# Side-chain substitutions in a nanobody against a phage tail assembly protein

The target is a phage tail assembly protein from Selenomonadaceae, possibly a single domain of it.

Target sequence: MKKETVFETADGKKLHLSLNIRDMMAIERDIDCSLFAVMTDVGMGYMRSMTVKFTASVLRHAMPKGTTEEDAEKLIEEHCHAGGTLDGLNTVVLNTLFATGMFTPGKVEEAAEEK

Starting nanobody, numbered sequentially along the chain: QVQLQESGGGLVQAGGSLRLSCAASGNLSSFSFMGWYRQAPGKEREFVAGIFEEYTMYADSVKGRFTISRDNAKNTVYLQMNSLKPEDTAVYYCAAKRSLSGPLYWGQGTQVTVSS

Co-folded model of the target and the binder:
């Protein structure tokens, strides 16, 4: 099943973000880098691949068909002008990528059992 | 300042198990990322397992054998290591970030030695 995240804009709109394989291929073309390499860096605690271009590309392709590069740029600007941060927006971006299931099969378990 | 303290390392026979713990100063919910890394002598530090938000990630070499988990009430992250192999021998480090743009904080490390 398709998985999505929801992002609420500063003016109260709810954006439904999801990525399919074609979207991910388009992101890789935009950033000229594999998403596996990006997510490996993230897993290692390194954010050097999370450029503003990366953020804009994921947002563009996670939004409905016909969304332009300019639309994604305006979204970032509006988010930041309303007091948001790129860290907050990139958290949404990473959650959207993880929701595809392509980079991890599951979610963290609470430690209920001992050894 | 973030302080991380690993424990649970030791000597174990191949095929055995160990559980590593990483106790954090402060509230685990304040970290955007927490994870485990390892470094064998003469090699580069490598990623083992991590938690971003509610999602886990594993290095291919440990998938199916290691499980990362957390206990927010104890501010502790665990690494359950099963079916240990000699190549798992390394110093294991806990690491965390409070924000995506912030620094990565490291623990002091705990030695894991797997004998054949």
């Amino acid at each position: 099943m398709k998985k999505e995240t929801v992002f609420e804009t500063a003016d109260g709109k709810k954006l439904h973000l999801s990525l399919n394989i074609r979207d991910m291929m388009a992101i890789e073309r935009d950033i000229d880098c594999s998403l596996f390499a990006v997510m490996t860096d993230v897993g290692m605690g390194y954010m050097r691949s999370m450029t503003v271009k990366f953020t804009a590309s994921v947002l563009r392709h996670a939004m409905p068909k016909g969304t332009t590069e300019e639309d994604a740029e305006k979204l970032i600007e509006e988010h930041c002008h309303a007091g948001g941060t790129l860290d907050g927006l990139n958290t949404v971006v990473l959650n959207t990528l993880f929701a595809t299931g392509m980079f991890t099969p599951g979610k963290v378990e609470e430690a209920a059992e001992e050894k | 300042q973030v302080q991380l303290q690993e424990s649970g390392g030791g000597l174990v026979q191949a095929g055995g198990s160990l559980r590593l713990s990483c106790a954090a100063s402060g509230n685990l919910s304040s970290f955007s990322f927490m994870g485990w890394y390892r470094q064998a002598p003469g090699k580069e530090r490598e990623f083992v397992a991590g938690i971003f938000e509610e999602y886990t990630m594993y290095a291919d070499s440990v998938k199916g054998r290691f499980t990362i988990s957390r206990d927010n009430a104890k501010n502790t992250v665990y690494l359950q290591m099963n079916s240990l192999k000699p190549e798992d021998t390394a110093v294991y480090y806990c690491a965390a970030k409070r924000s995506l743009s912030g620094p990565l904080y490291w623990g002091q490390g705990t030695q894991v030695t797997v004998s054949s």

All structures and effects described here are computed predictions, and none has been measured.

## CDR2 and the neighbouring loops

With the starting nanobody as the reference, round 1 changes tyrosine 55 to leucine and serine 101 to glycine. Tyr55, in CDR2, lies against target Asn95, Phe98, Thr104 and Lys107, while Ser101, in CDR3, hydrogen bonds to target Asp87. The variant is expected to be a much weaker binder. It has no reliable predicted pose, and either the lost ring or the lost serine hydroxyl could be responsible.

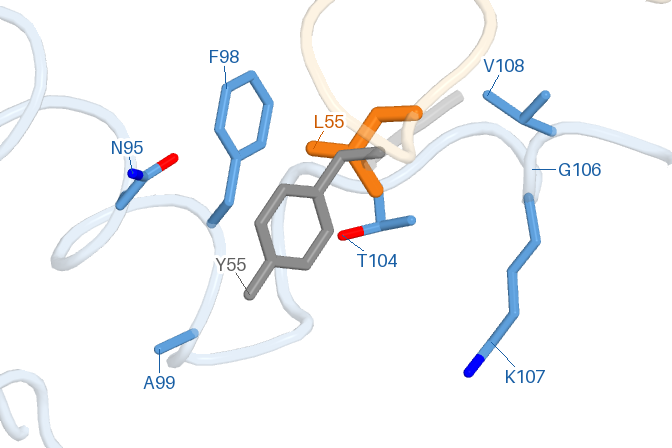
Tyrosine 55 to leucine near target Asn95, Phe98, Thr104 and Lys107, with the old side chain gray, the new one orange and target residues blue. Each close-up shows one of several predicted models, with close polar atoms joined by dashes; the text goes by what most predictions agree on, which may be fewer bonds.

Round 2 converts phenylalanine 33 to isoleucine, phenylalanine 52 to isoleucine and leucine 104 to methionine. Phe33 (CDR1) rests on target Gly45, which Leu104 (CDR3) only grazes, and Phe52 (CDR2) covers target Thr91, Leu94 and Phe98. Together the substitutions are predicted to be strongly deleterious. The complex is too uncertain to inspect, but branched chains may be poor replacements for flat rings.

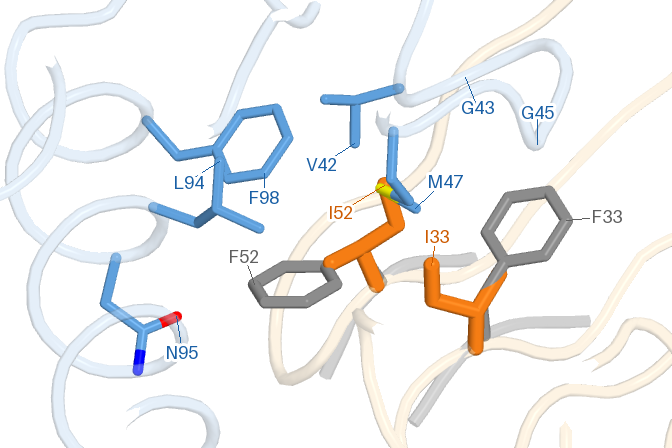
Phenylalanines 33 and 52 to isoleucine, near target Gly45, Leu94 and Phe98.

Round 3 changes only tyrosine 55 to proline, at the site between the target's Asn95–Phe98 helix and the loop that follows. This is expected to reduce affinity sharply, and no dependable pose emerges. Proline removes the tyrosine side chain and constrains the backbone, either of which could unsettle CDR2.

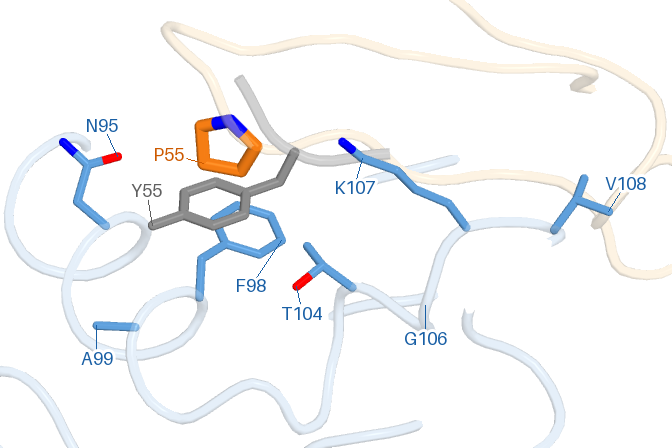
Tyrosine 55 to proline, near target Asn95, Phe98 and Lys107.

Round 4 takes phenylalanine 52 to tryptophan and threonine 56 to glutamine. Phe52 sits on the target helix, while Thr56 of CDR2 touches target Val108 and hydrogen bonds through its backbone to target Thr104 and Gly106. A weaker binder is expected. Both new side chains are larger, so crowding is plausible, though there is no trustworthy structure to confirm it.

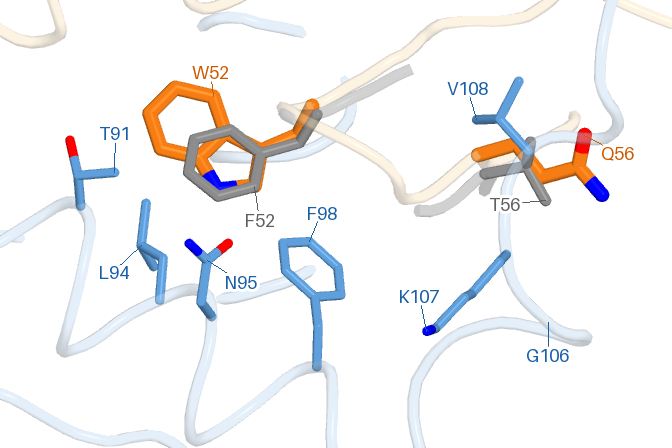
Phenylalanine 52 to tryptophan and threonine 56 to glutamine, near target Leu94, Phe98, Gly106 and Val108.

## The sites beside target Asp87 and Phe98

Round 5 changes serine 101 to glutamate, replacing a hydrogen-bond partner of target Asp87. The substitution is predicted to be deleterious. Its geometry is unresolved, but a likely cost is the loss of a small donor, compounded by placing a negative charge beside aspartate.

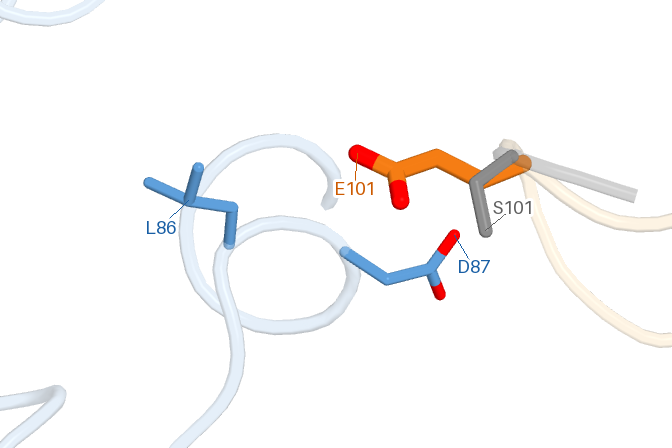
Serine 101 to glutamate, near target Leu86 and Asp87.

In round 6, tyrosine 55 to valine alters the contact with target Asn95, Phe98, Thr104 and Lys107. The result is expected to be a far weaker binder, again without a settled pose. Valine is probably too short to span the helix and loop.

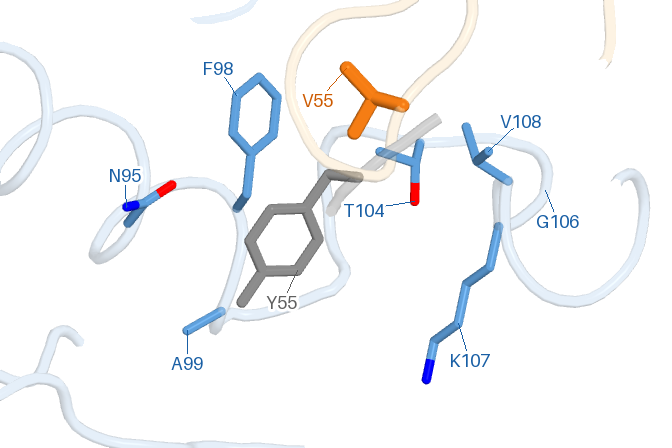
Tyrosine 55 to valine, near target Phe98, Thr104 and Lys107.

Round 7 changes serine 99 to asparagine at a CDR3 position that just brushes target Asp87. The effect is predicted to be neutral, and the reference stays. Asn99 remains equally peripheral, which may explain the tolerance. Elsewhere, binder Lys97 loses its hydrogen bond to the backbone of target Gly45, and binder Asp71 approaches the like-charged target Glu110.

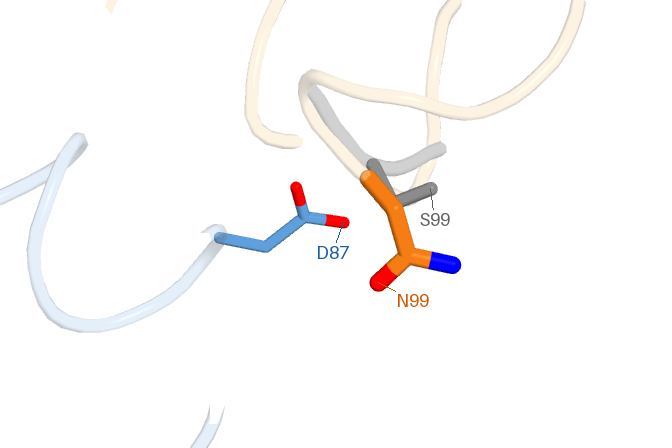
Serine 99 to asparagine, near target Asp87.

Round 8 substitutes tyrosine 55 to threonine, again at the position lying on target Phe98 and Lys107. It is expected to reduce affinity greatly, and the binder cannot be placed with confidence. Threonine has a hydroxyl, but presumably lacks both the reach and the packing surface of tyrosine.

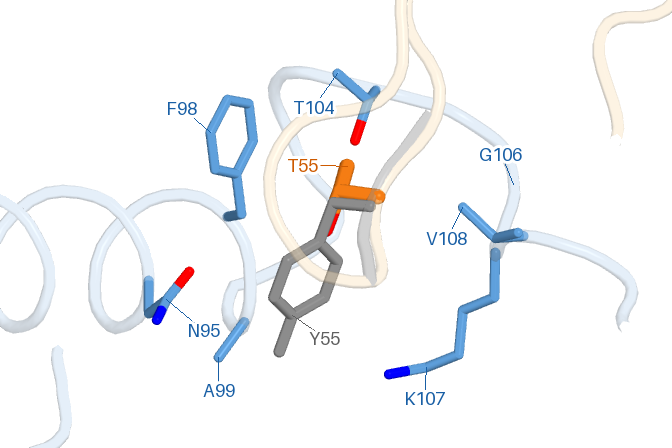
Tyrosine 55 to threonine, near target Asn95, Phe98 and Lys107.

## The CDR3 face and its surroundings

Round 9 changes arginine 98 to tyrosine and leucine 100 to asparagine, both in CDR3. Arg98 has no persistent target contact, whereas Leu100 meets target Met47, Asn90 and Leu94. The pair is expected to enhance affinity, and the variant becomes the reference.

Asn100 keeps the Met47 contact and hydrogen bonds to target Asp87 and Thr91. Binder Phe33 and Tyr37 gain packing against target Met44 and Tyr46, respectively. The new polar contacts may help, but Tyr98, although it makes no lasting contact, could also contribute by shaping the loop.

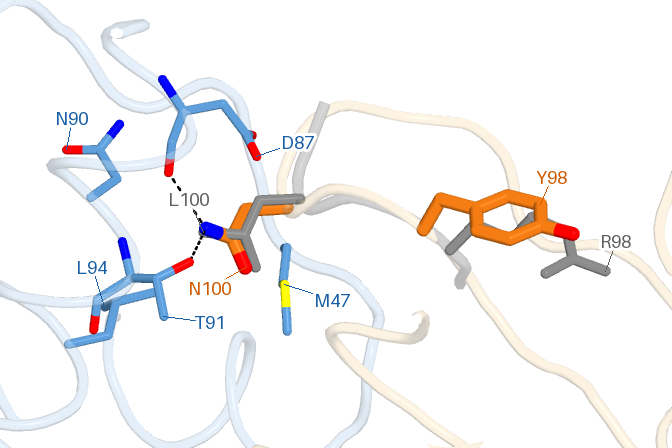
Leucine 100 to asparagine and arginine 98 to tyrosine, with target Met47, Asp87, Thr91 and Leu94.

Round 10 combines methionine 57 to leucine, lysine 97 to arginine and leucine 104 to glutamine. In the reference, Met57 (CDR2) touches target Gly43, Lys97 (CDR3) hydrogen bonds to the backbone of target Gly45, and Leu104 skims that same glycine. This variant is expected to be a stronger binder, and all three substitutions are carried forward.

Leu57 now packs against target Val42, Arg97 hydrogen bonds to the Val42 backbone, and Gln104 has no stable contact. Binder Phe33 shifts from target Met44 and Gly45 to Val42 and Gly43, while the hydrogen bond from framework Tyr37 moves from the Met44 backbone to that of Gly43. The binder seems to fit this helix end better, though no single substitution can be credited.

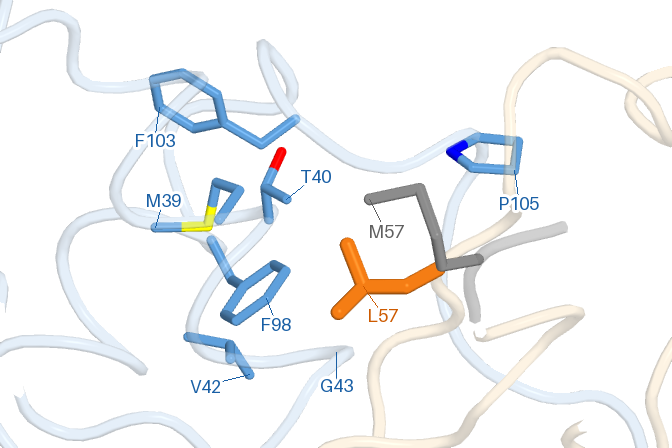
Methionine 57 to leucine, near target Val42, Gly43 and Phe98.

Round 11 changes leucine 28 to isoleucine, at a CDR1 position without lasting target contact. Affinity is expected to stay about the same, so the substitution is not kept. Ile28 also stays clear of the target, which probably explains the result, although binder Phe33 loses its contact with target Val42.

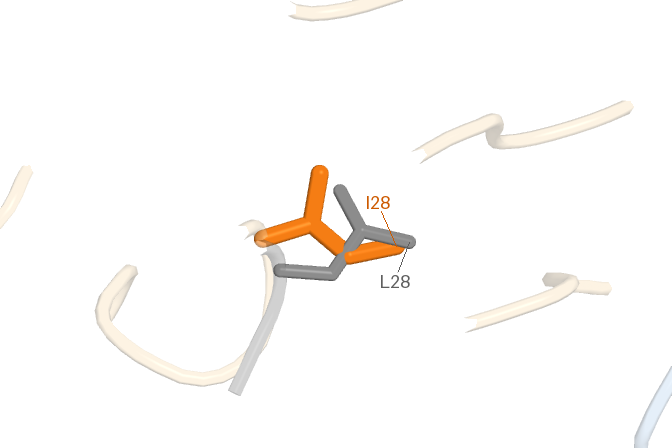
Leucine 28 to isoleucine, with no target residue close enough to be drawn.

Round 12 changes asparagine 100 to methionine. Asn100 touches target Met47 and Asp87 and hydrogen bonds to Asp87 and Thr91. The substitution is predicted to be beneficial and enters the reference.

Met100 gives up those hydrogen bonds and packs against target Val42 and Met47. Binder Ser99 gains a hydrogen bond to Asp87, binder Phe52 gains contact with target Asn95, and binder Ser101 leaves Met47. Methionine's flexible, unbranched chain probably suits this nonpolar patch, while the neighbouring serines satisfy the aspartate. The original leucine was also nonpolar but did not pack on Val42, so shape and surroundings may matter too.

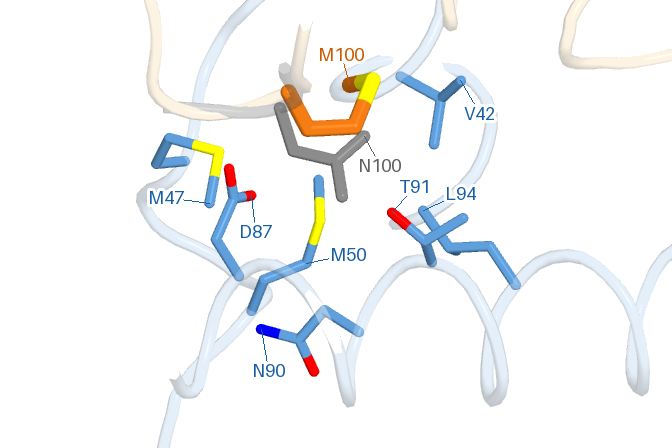
Asparagine 100 to methionine, near target Val42, Met47, Asp87 and Thr91.

## CDR1 and CDR2 along the target helix

Round 13 changes serine 32 to leucine, at a CDR1 position in marginal contact with target Thr91. A much weaker binder is expected. No reliable pose is available, but the position may have little room for a bulky nonpolar group.

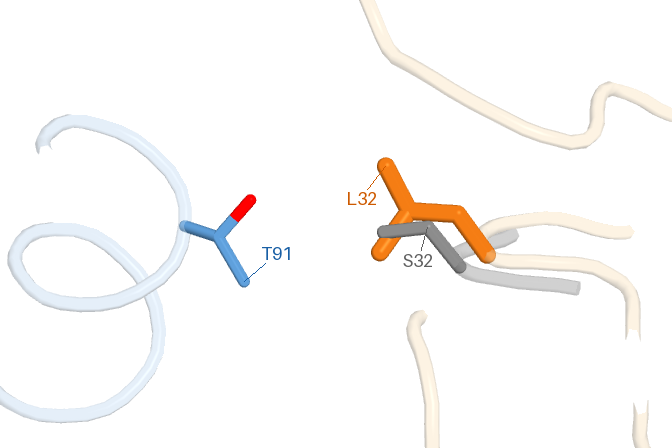
Serine 32 to leucine, near target Thr91.

Round 14 changes tyrosine 55 to phenylalanine. In the current reference, Tyr55 lies against target Phe98, Ala99, Thr104 and Lys107. Removing just its hydroxyl is predicted to be strongly deleterious and leaves the pose uncertain. An aromatic ring alone thus appears insufficient. The modelled contacts show no hydrogen bond from that hydroxyl, so they do not explain its importance.

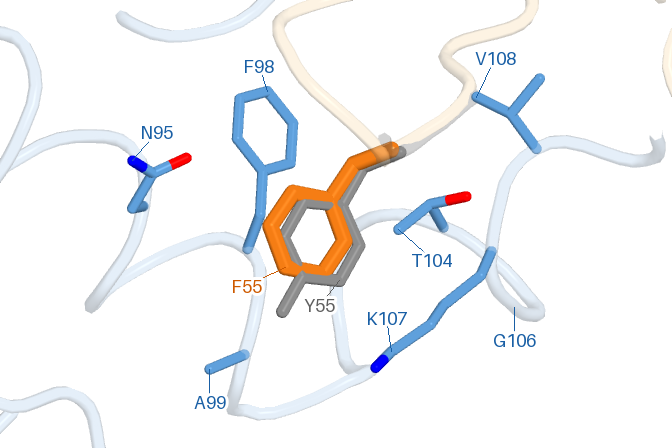
Tyrosine 55 to phenylalanine, near target Phe98, Ala99, Thr104 and Lys107.

Round 15 makes the converse substitution, phenylalanine 52 to tyrosine, where the ring is surrounded by target Val42, Thr91, Leu94, Asn95 and Phe98. This is expected to reduce affinity severely. No credible complex is obtained, but the largely nonpolar pocket may offer a hydroxyl neither space nor a partner.

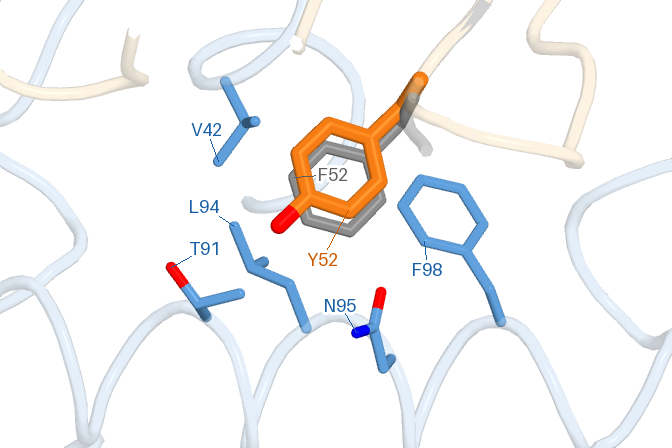
Phenylalanine 52 to tyrosine, among target Val42, Thr91, Leu94, Asn95 and Phe98.

Round 16 pairs phenylalanine 52 to leucine with serine 101 to leucine. Phe52 fills the pocket just described, and Ser101 touches and hydrogen bonds to target Asp87. The variant is expected to be a far weaker binder, with no well-defined pose. Leucine could underfill the pocket, and its side chain cannot hydrogen bond to aspartate, but these costs cannot be separated.

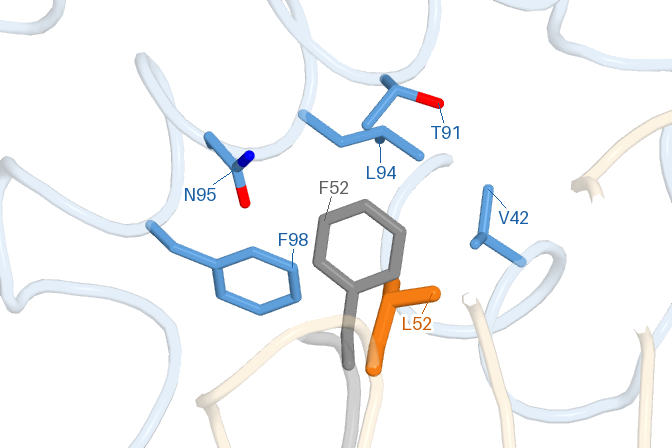
Phenylalanine 52 to leucine, near target Val42, Leu94 and Phe98.

Round 17 brings together leucine 28 to isoleucine and serine 32 to leucine. Leu28 makes no consistent target contact, and Ser32 only grazes target Thr91. The combination is predicted to be highly deleterious.

Ile28 stays off the target, while Leu32 packs against Thr91. Binder Phe33 and Leu57 lose target Val42, and binder Phe52 loses target Asn95. New contacts, from binder Tyr37 and Phe47 to target Met44 and from Leu57 to target Phe98, apparently do not compensate. Given rounds 11 and 13, Leu32 is the likely cause, perhaps by displacing its neighbours.

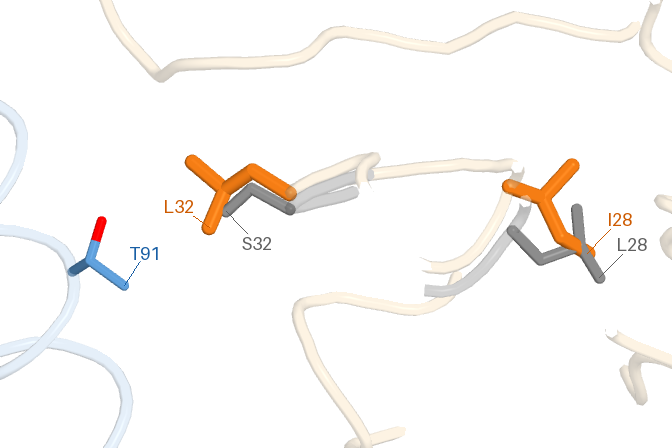
Serine 32 to leucine and leucine 28 to isoleucine, with target Thr91.

Round 18 changes isoleucine 51 to glutamate and glutamate 53 to leucine, both in CDR2. Ile51 contacts target Val108, and Glu53 lies along target Thr91 and Asn95. These substitutions are expected to reduce affinity greatly. The pose is indeterminate, but a charge beside valine and a hydrocarbon beside polar residues are both plausible mismatches.

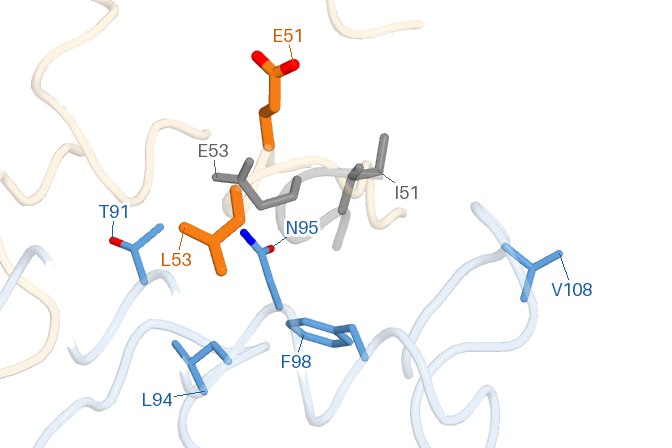
Isoleucine 51 to glutamate and glutamate 53 to leucine, near target Thr91, Asn95 and Val108.

Round 19 combines phenylalanine 52 to aspartate, glutamate 53 to leucine and tyrosine 58 to arginine, all in CDR2. Phe52 occupies its pocket, Glu53 meets target Thr91 and Asn95, and Tyr58 rests on target Pro105. A much weaker binder is expected, and its placement is unreliable. Burying aspartate among nonpolar residues would probably be costly, though the other substitutions may contribute.

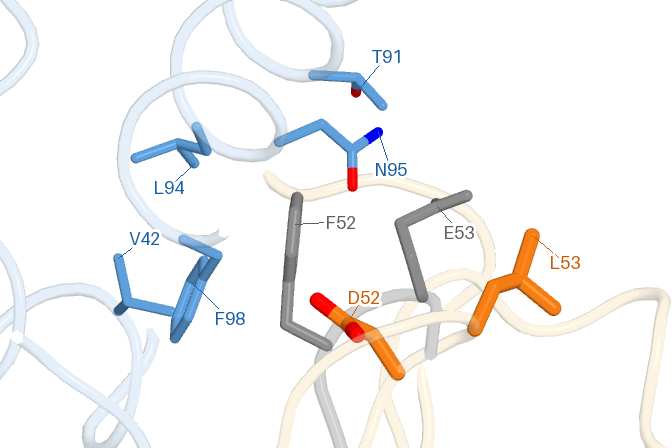
Phenylalanine 52 to aspartate and glutamate 53 to leucine, laid onto the earlier design's pose near target Thr91, Leu94, Asn95 and Phe98.

## The interface as a whole

The best design is the reference from round 12, which differs from the start in carrying Leu57, Arg97, Tyr98, Met100 and Gln104. It is expected to be a much stronger binder than the starting nanobody, although its predicted interface is only moderately certain.

Final sequence: QVQLQESGGGLVQAGGSLRLSCAASGNLSSFSFMGWYRQAPGKEREFVAGIFEEYTLYADSVKGRFTISRDNAKNTVYLQMNSLKPEDTAVYYCAARYSMSGPQYWGQGTQVTVSS

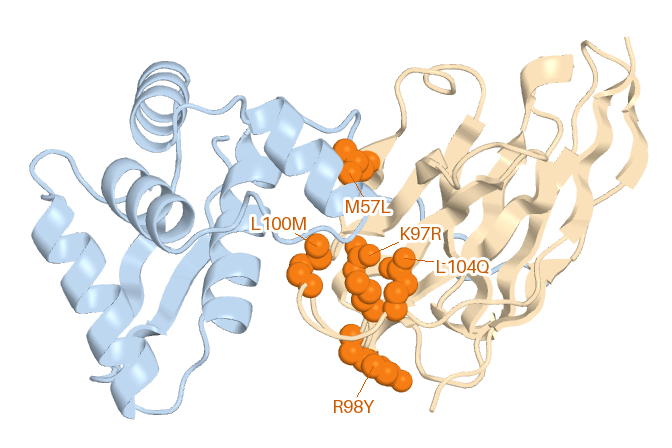
The final complex, with the target pale blue, the binder pale orange and the side chains that differ from the start shown as orange spheres.

The predictions favor keeping CDR2 largely intact. Binder Phe52 fills the pocket around target Val42, Leu94 and Phe98, and binder Tyr55 bridges the helix and the following loop. Every variant that altered either is predicted to be weaker, even when the difference was a single hydroxyl. Along target Thr104 to Ala111, the model relies on backbone hydrogen bonds from binder Glu54, Thr56 and framework Arg70, with nonpolar Ile51 against target Val108.

Around target Val42 and Met47, the predictions favor flexible, nonpolar methionine at binder position 100. Leu57 for packing and Arg97 as a donor to the target backbone are supported only as a group with Gln104. Target Asp87 appears best served by a small hydrogen-bond donor such as binder Ser101. The predictions argue against a negative charge at that position, against bulk at binder position 32, and against reversing the nonpolar and polar pattern of binder Ile51 and Glu53.